# Recognition of a Nanoarchaeota ferredoxin by an antibody Fv

A proline, set in a loop between a cysteine and a valine, marked the binding site on this ferredoxin from Nanoarchaeota. Its ring offered a compact nonpolar surface, and its backbone carbonyl a hydrogen-bond acceptor. Every structure and outcome described here came from a model's prediction, not from an experiment.

Target sequence: MSKYFIDIDYNKCINCLACYLIDKDDFDIVNNRIKIKNRFISDDKSINNVKKASEACPVNAIYYEEIS

Starting Fv: VH: EVQLQQSGPELVKPGASVKMSCKASGYDFILYAIHWNKQSHGKSLEWIGYILALGGITGYNHKFKGKATLTVDKSSSTAYMDVRTLTSEDSAVYYCGRMNPPYSNYWGQGTTLTVSS VL: DVLMTQTPLSLPVSLGDQASISCRSSQTLSRGLHRNNLEWYLQKPGQSPKLLIYKVKNRYSGVPDRFSGSGSGTDFTLKISRVEAEDLGVYYCFQTVSKEYTFGGGTKLEIK

Here is the predicted structure of the unmutated complex.
Amino acid sequence: MSKYFIDIDYNKCINCLACYLIDKDDFDIVNNRIKIKNRFISDDKSINNVKKASEACPVNAIYYEEIS
Amino acid sequence: EVQLQQSGPELVKPGASVKMSCKASGYDFILYAIHWNKQSHGKSLEWIGYILALGGITGYNHKFKGKATLTVDKSSSTAYMDVRTLTSEDSAVYYCGRMNPPYSNYWGQGTTLTVSS
Amino acid sequence: DVLMTQTPLSLPVSLGDQASISCRSSQTLSRGLHRNNLEWYLQKPGQSPKLLIYKVKNRYSGVPDRFSGSGSGTDFTLKISRVEAEDLGVYYCFQTVSKEYTFGGGTKLEIK
């Protein structure tokens, strides 16, 4: 069972919200700003959805790394 | 199946402008940026910039700001690039693409622009 | 601007040879959360570039395992263990670590 760490590079992020629209289960909007709900995920659905959201990021600001 | 179909070759005179297109199919056009790249004959590729239809957001390589303008038509899932004040140095093949790995790397077939007097 | 310098410019080989292509960046690509966003593309004659390697060492879907990438910081390498005719063309490295993306100058893999 794979575990992933997820983060956002807010210096690169343009707050376009594409990642939220693709993956509302793992991203949230707080005070009109994109936020990660859980920085550590291990379920296959969330992992796949975060990867899809990362593909939509025009500035490559979404980071994920397999940690186990 | 994701496809990016680019408009045909262009032969234009110096000083004119040209607008080329990139029609997307097989995915949600609104949510994925289209990137543009230039390849002059015998030279490397240069990244021009991107456009995201969601919000109409663009980012440009500073070398192309004021030279290239990126737009979209959401209803036809088509991205456009307008290149102004053409010189012979603008002669190149121009590619559109989705370039955000690991799952999303698709390129159009290229549009050849020839600027000749 | 992040300058990407490839060597050699031309790499003549015989089929079945091992090939090694170098890419050096003017700034470290190991910064921040977007670290190691270094890609390799192959452009065959008359075709669009095709992604081979992303994040230094990961093969894109459908890329044979004879292609491998390595490196960190400013120095990166693409290796082809046994060159086949379909591998001939121009190889480009590409960084997306900075806000403005840059390609290397290219390395032409060609028959001796």
């Amino acid at each position: 069972m794979s575990k992933y760490f997820i983060d956002i590079d807010y210096n690169k992020c343009i707050n376009c919200l594409a990642c939220y629209l693709i993956d509302k289960d793992d991203f949230d909007i707080v005070n009109n700003r994109i936020k990660i709900k859980n920085r550590f995920i291990s379920d296959d659905k969330s992992i796949n959805n975060v990867k899809k959201a990362s593909e939509a990021c025009p500035v490559n600001a979404i980071y994920y790394e397999e940690i186990s | 199946e994701v496809q990016l179909q680019q408009s045909g070759p262009e032969l234009v005179k110096p000083g004119a402008s040209v607008k080329m297109s990139c029609k997307a199919s097989g995915y949600d056009f609104i949510l994925y940026a289209i990137h543009w790249n230039k390849q002059s004959h015998g030279k490397s590729l240069e990244w021009i910039g991107y456009i995201l239809a969601l919000g109409g957001i663009t980012g440009y390589n500073h070398k192309f700001k004021g030279k290239a303008t990126l737009t979209v038509d959401k209803s036809s899932s088509t991205a456009y690039m307008d290149v102004r004040t053409l010189t012979s140095e603008d002669s190149a093949v121009y590619y559109c693409g989705r370039m955000n790995p690991p799952y999303s790397n698709y390129w159009g077939q290229g549009t050849t622009l020839t600027v000749s007097s | 601007d992040v300058l990407m310098t490839q060597t050699p410019l031309s790499l003549p080989v015989s089929l079945g040879d091992q090939a090694s292509i170098s890419c050096r960046s003017s700034q470290t690509l190991s910064r921040g959360l977007h670290r190691n966003n270094l890609e390799w593309y192959l452009q065959k004659p008359g075709q669009s570039p095709k992604l081979l390697i992303y994040k230094v060492k990961n093969r894109y879907s459908g890329v044979p395992d004879r292609f491998s990438g390595s490196g960190s910081g400013t120095d990166f390498t693409l290796k082809i263990s046994r060159v086949e005719a379909e591998d001939l063309g121009v190889y480009y490295c590409f960084q997306t670590v900075s806000k403005e993306y840059t390609f290397g100058g290219g390395t032409k893999l060609e028959i001796k």

Binder residues are marked heavy or light and numbered sequentially along each chain; unmarked residues belong to the target.

At the start, that proline, P58, lay against heavy A33 and heavy Y50. The heavy chain also covered nonpolar I14, C16, A18, L21 and I22 and met the helical E55, while the light chain faced a more polar surface that included D9, K12, N60, Y63 and E65.

## 1. Heavy L54G and light K55R

In comparison to the starting Fv, the binder carrying heavy L54G and light K55R showed a loss of predicted affinity. Heavy L54, in CDR-H2, had rested on helical A18 and L21, whereas light K55, in CDR-L2, only grazed Y64. The variant could not be placed reliably. Glycine removes a nonpolar side chain and loosens the backbone, a plausible cost, though neither mutation was tested alone.

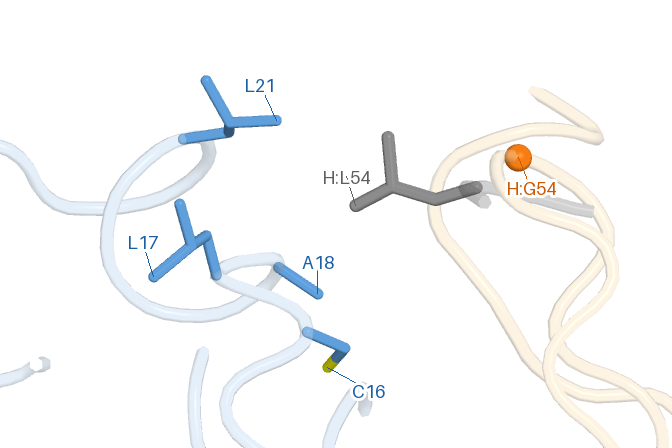
Heavy L54G, laid onto the earlier design's pose, with the old side chain gray, the new residue orange and target C16, L17, A18 and L21 blue. The close-ups each come from a single predicted structure, whose polar contacts are dashed; some don't hold up in repeat predictions, and the text doesn't count them.

## 2. Heavy Y50N and heavy I57V

With heavy Y50N and heavy I57V, predicted binding went down sharply. In CDR-H2, heavy Y50 had covered P58 and V59, and heavy I57 had met I14 and C16. No trustworthy structure emerged, but both replacements are smaller and asparagine is polar, so the pair probably left these nonpolar loops poorly covered.

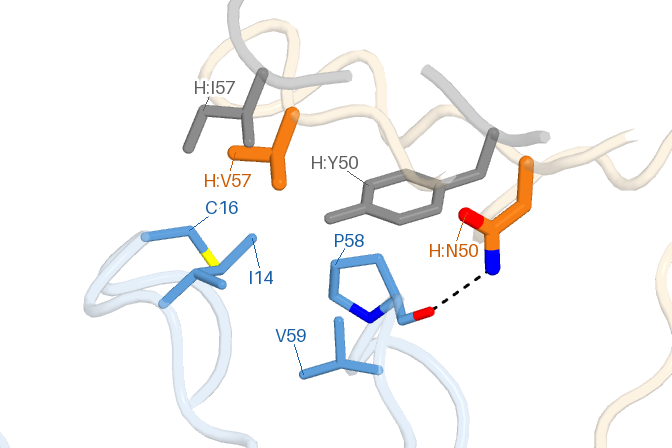
Heavy I57V and heavy Y50N with target I14, C16, P58 and V59.

## 3. Heavy L31T and heavy Y103R

Computed against the running best, heavy L31T with heavy Y103R was flat for binding. In CDR-H1, the leucine's packing against L21 and I22 gave way to faint contact with I22 and A56. In CDR-H3, arginine kept the tyrosine's contact with E55 and traded K51 for a hydrogen bond to N48. Light V97 lost its backbone bond to K12. Gains and losses may have cancelled, and neither mutation was kept.

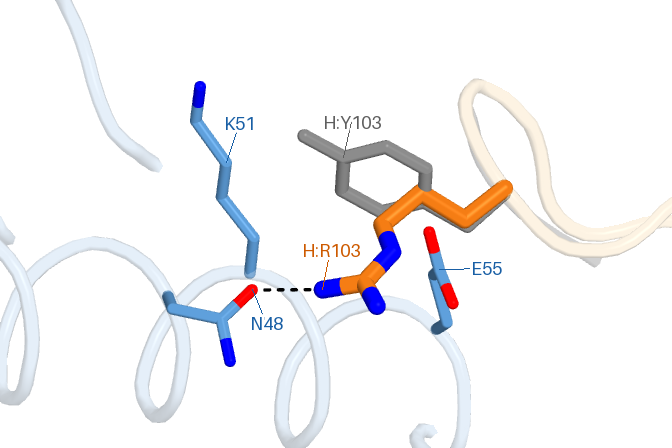
Heavy Y103R with target N48, K51 and E55.

## 4. Light L33S and light Y101A

Relative to the running best, the binder carrying light L33S and light Y101A showed a large loss of predicted affinity. Light L33, in CDR-L1, had lain against D7 and Y63, and light Y101, in CDR-L3, had hydrogen-bonded to the P58 backbone. The new complex was too uncertain to interpret. Shrinking both side chains may have removed support for the loops as well as contacts.

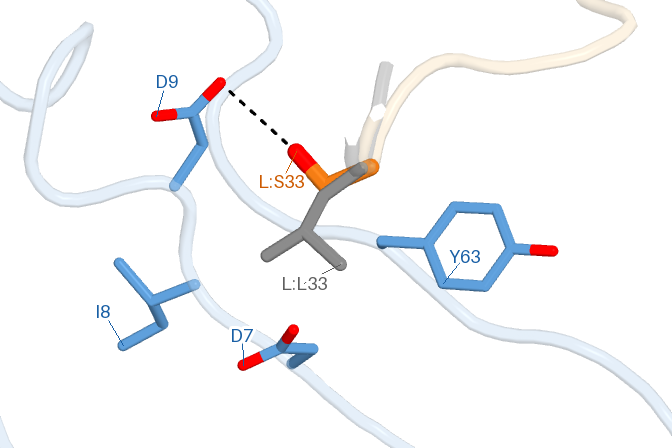
Light L33S with target D7, I8, D9 and Y63.

## 5. Heavy L31V and heavy P102V

With heavy L31V and heavy P102V, modelled binding stayed put. Heavy V31 retained I22 but no longer reached L21, while heavy V102, in CDR-H3, brushed E55 and Y64 where proline had brushed Y64. A hydrogen bond appeared between light K99 and the N11 backbone, and one between heavy N100 and the C57 backbone disappeared. The starting Fv remained the running best.

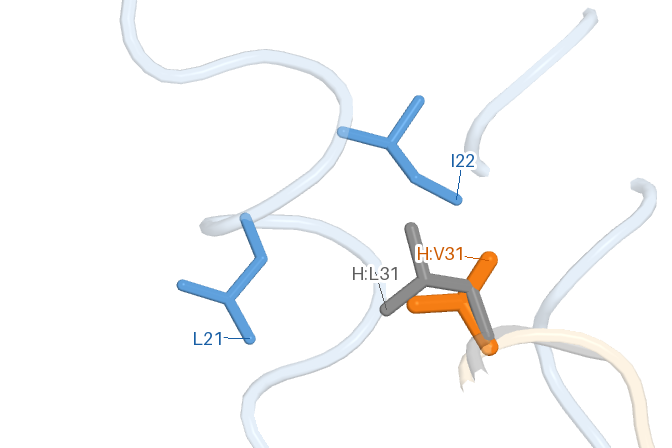
Heavy L31V with target L21 and I22.

## 6. Light R31Y

For light R31Y versus the running best, the computed outcome was positive for binding. The arginine in CDR-L1 had found no lasting partner, whereas tyrosine settled against D9 and Y63. A fairly rigid aromatic ring can lie along both polar and aromatic neighbours, and this added packing probably explained the gain. The design became the running best.

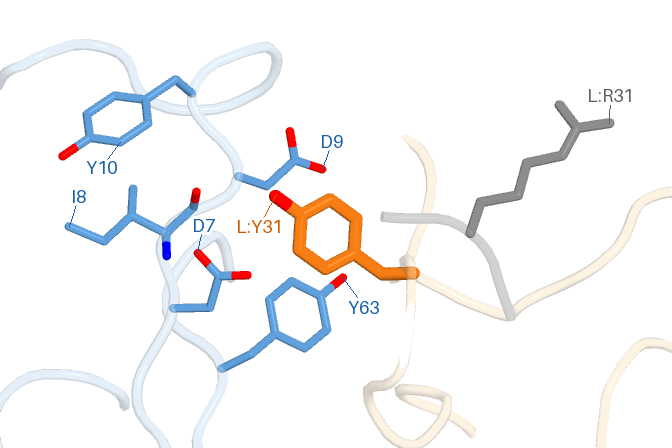
Light R31Y, with the old binder laid onto the new pose, beside target D7, I8, D9, Y10 and Y63.

## 7. Heavy G55V

Compared with the running best, the binder carrying heavy G55V showed essentially no change in predicted affinity. Valine gave this previously unengaged CDR-H2 position contacts with C16 and A18. Heavy L54 also reached I22, and heavy Y103 engaged Y64. However, heavy L31 let go of L21, and heavy Y32 of I22 and A56. Packing seemed merely to have been redistributed, and the mutation was not kept.

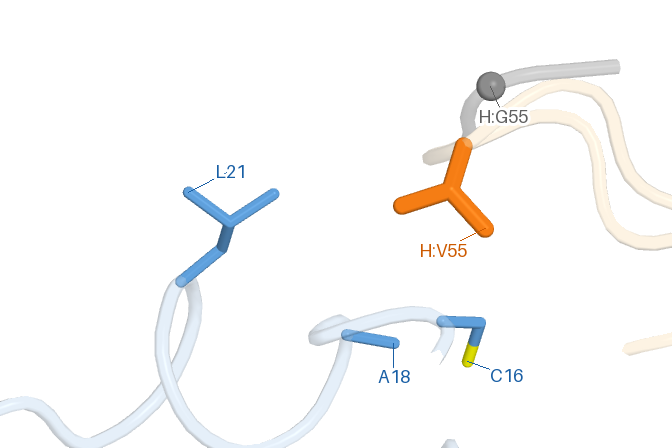
Heavy G55V, with the old binder laid onto the new pose, beside target C16, A18 and L21.

## 8. Light K99Y

With light K99Y, predicted binding fell steeply. The lysine in CDR-L3 had lain alongside K12, and the variant gave no dependable binding geometry. As the only mutation, it accounted for the loss, although the mechanism remained unclear. A bulky ring may not have fitted where a flexible chain had.

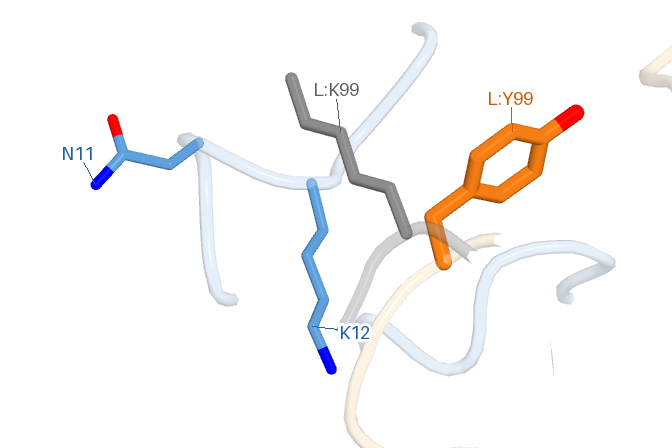
Light K99Y with target N11 and K12.

## 9. Heavy P101Y and light V97Y

Computed against the running best, heavy P101Y with light V97Y came out positive for binding. Direct contacts explained little. Heavy Y101, in CDR-H3, grazed E55 as proline had and also brushed N60, while light Y97, in CDR-L3, kept the backbone bond to K12.

Elsewhere, hydrogen bonds formed from light N37 to Y63 and from light Y101 to N60. Those from heavy N100 to the C57 backbone and light K55 to the Y64 backbone lapsed, as did the packing of heavy Y103 against K51. The loops may have settled more favorably overall. Both mutations were carried forward.

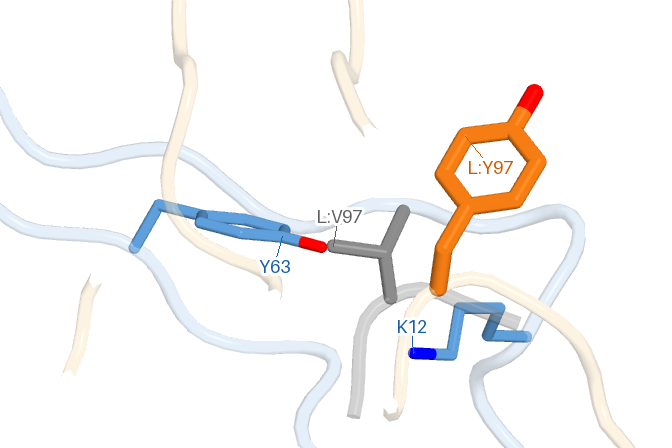
Light V97Y with target K12 and Y63.

## 10. Light Y31L and light T96V

Against the running best, the binder carrying light Y31L and light T96V showed a large loss of modelled affinity. Leucine failed to hold the tyrosine's contacts with D9 and Y63, and light H34 and light N37 also lost Y63. Light V96, in CDR-L3, preserved the backbone bond to K12 but lacked threonine's hydroxyl. New packing by light L33 and heavy Y103 did not compensate. Loss of the ring was a likely cause, given design 6, though the valine may have contributed.

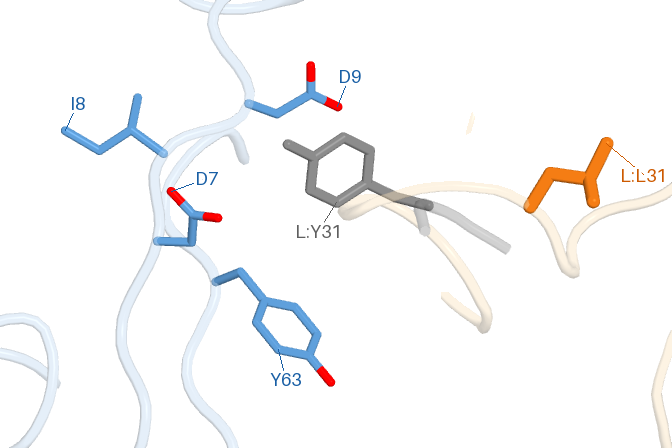
Light Y31L with target D7, I8, D9 and Y63.

## 11. Heavy L31M and heavy L54H

With heavy L31M and heavy L54H, expected binding went down. Methionine reached A18, L21 and I22, where leucine had by then touched only I22. Histidine kept L21 but gave up A18. As in design 1, replacing heavy L54 accompanied a loss, suggesting that this helix preferred an aliphatic partner there, although neither design isolated the position.

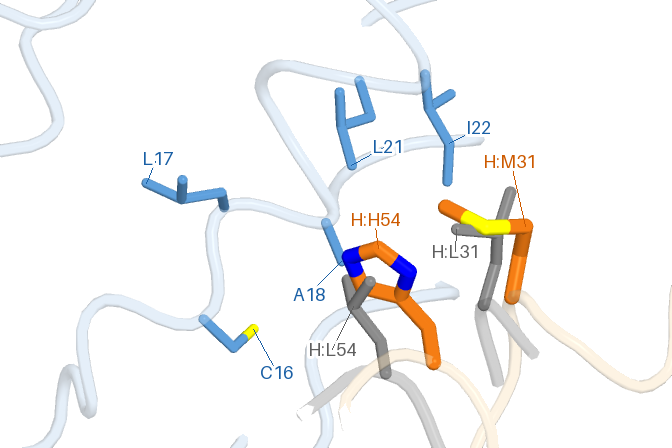
Heavy L31M and heavy L54H with target C16, L17, A18, L21 and I22.

## 12. Heavy Y103F and light L33S

For heavy Y103F and light L33S versus the running best, the computed outcome was flat. Where tyrosine had only skimmed E55, phenylalanine lay against K51, K52 and E55 and bonded to E55 through its backbone, but heavy A33 lost P58. Light S33, like the leucine, scarcely reached E65. Its tolerance here cast suspicion on light Y101A in design 4, though light L33 had been more engaged then. Neither mutation was kept.

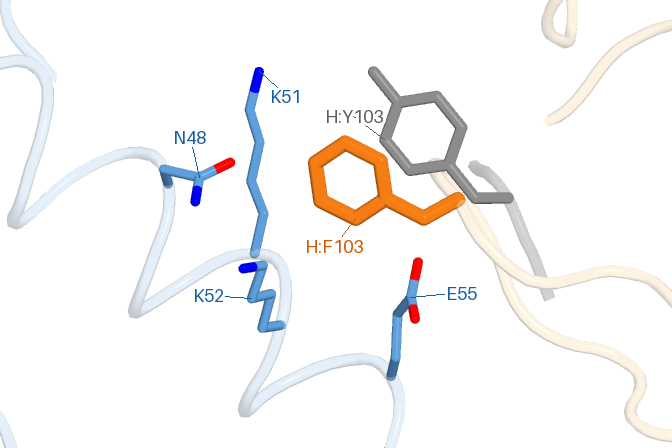
Heavy Y103F with target N48, K51, K52 and E55.

## 13. Light N36M and light T96W

In comparison to the running best, the binder carrying light N36M and light T96W showed a large drop in predicted affinity. In CDR-L1, methionine abandoned the asparagine's contact with Y63. Tryptophan kept the backbone bond to K12 and pressed against N60, while light Y101 lost its hydrogen bonds to N60 and the P58 backbone. Crowding near N60, a weaker hold on Y63, or both could have been responsible.

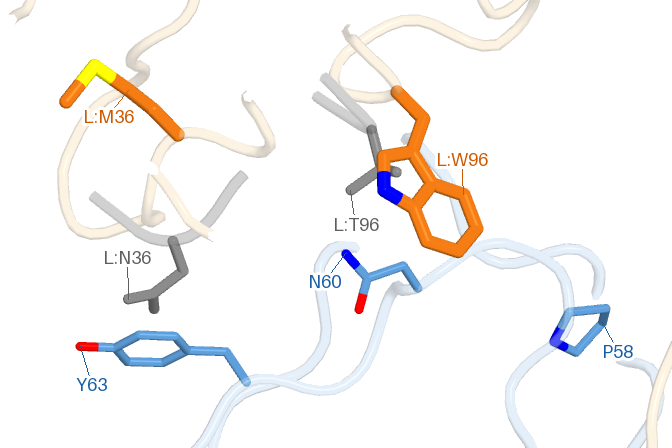
Light T96W and light N36M with target P58, N60 and Y63.

## 14. Heavy L52F

With heavy L52F, predicted binding declined. The CDR-H2 leucine had touched C16; phenylalanine added A18 and P58, while heavy L31 lost I22. Broader local contact thus brought no benefit, perhaps because the larger ring shifted the neighbouring loop away from the helix.

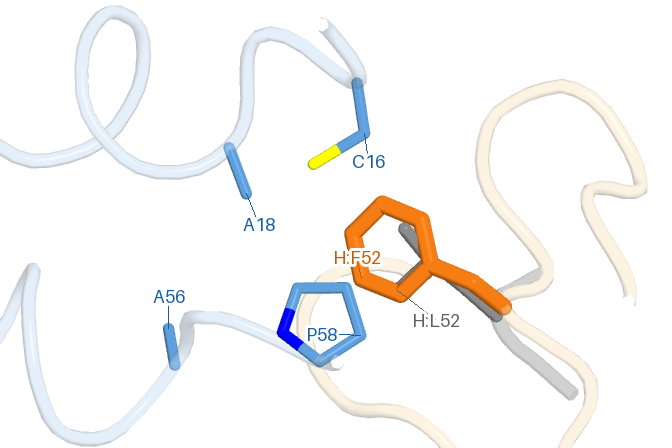
Heavy L52F with target C16, A18, A56 and P58.

## 15. Heavy A33P and heavy Y103D

Computed against the running best, heavy A33P with heavy Y103D was positive for binding. Proline kept alanine's contact with P58, added A56 and may have stiffened CDR-H1. Aspartate replaced a glancing contact with E55 by a nearby like charge, ordinarily unfavorable, yet heavy R98 now formed a salt bridge with E55.

Heavy L52 gained P58 and light N37 bonded to N60, while heavy I57 lost I14 and light Y101 lost its bonds to P58 and N60, which therefore appeared dispensable. Neither mutation could be credited alone, and both were carried forward.

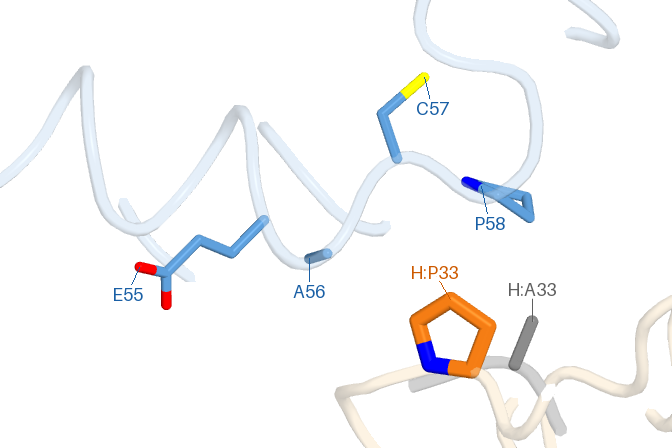
Heavy A33P with target E55, A56, C57 and P58.

## 16. Heavy Y50A and heavy R98T

Relative to the running best, the binder carrying heavy Y50A and heavy R98T showed a large loss of predicted affinity. Neither new residue held the target, so the tyrosine's cover of P58 and V59 and the CDR-H3 salt bridge to E55 vanished together. Heavy P33 also lost P58, and heavy Y32 lost I22 and A56. New light-chain packing at D7 and N60 apparently could not offset this.

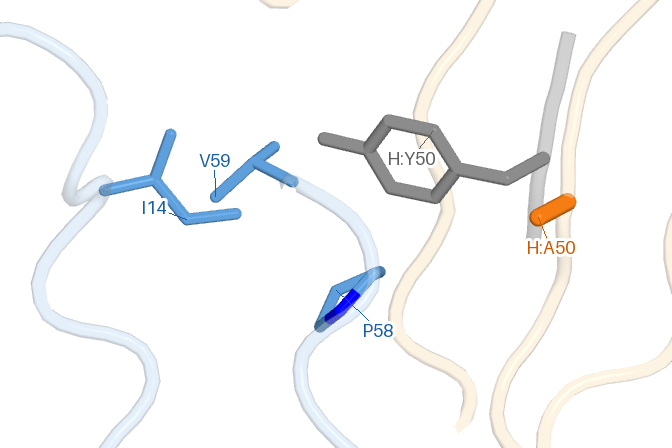
Heavy Y50A with target I14, P58 and V59.

## What the target favored

Design 15 was the best overall, combining light R31Y, light V97Y, heavy A33P, heavy P101Y and heavy Y103D. It was predicted to bind far better than the starting Fv, with moderate confidence in the modelled interface.

Final Fv: VH: EVQLQQSGPELVKPGASVKMSCKASGYDFILYPIHWNKQSHGKSLEWIGYILALGGITGYNHKFKGKATLTVDKSSSTAYMDVRTLTSEDSAVYYCGRMNYPDSNYWGQGTTLTVSS VL: DVLMTQTPLSLPVSLGDQASISCRSSQTLSYGLHRNNLEWYLQKPGQSPKLLIYKVKNRYSGVPDRFSGSGSGTDFTLKISRVEAEDLGVYYCFQTYSKEYTFGGGTKLEIK

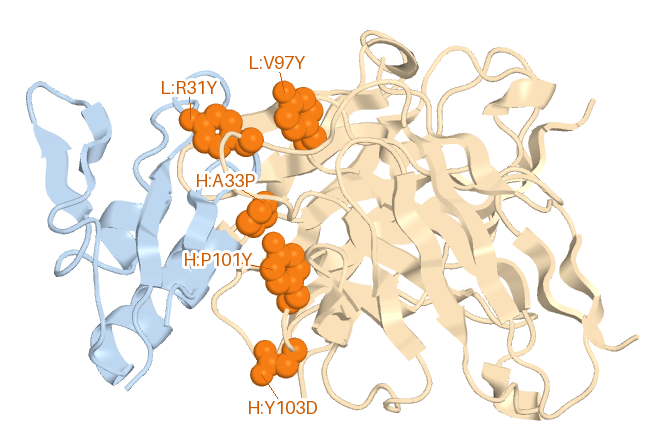
The whole final complex, with the target pale blue, the binder pale orange and side chains that differ from the start as orange spheres.

On the heavy chain, the predictions favored closely fitted nonpolar residues: tyrosine at heavy 50 and proline at heavy 33 around P58, and aliphatic side chains at heavy 52, 54 and 57 over C16, A18 and L21. E55 was met by the positive charge of heavy R98 and by hydrogen bonds from heavy N100 and heavy S104. Heavy 31 and heavy 103 appeared more tolerant of change.

On the light chain, they favored tyrosine at light 31 against D9 and Y63, the only gain traced to a single mutation. Polar light H34, light N36 and light N37 surrounded Y63, while the backbones of light T96 and light Y97 held K12 beside the flexible light K99.

The predictions argued directly against phenylalanine at heavy 52 and tyrosine at light 99. Less certainly, because the mutations came in pairs, they disfavored shrinking heavy Y50 or light Y101 and replacing heavy L54, heavy R98, light N36 or light T96. Added contacts often brought no predicted gain when established ones were lost elsewhere.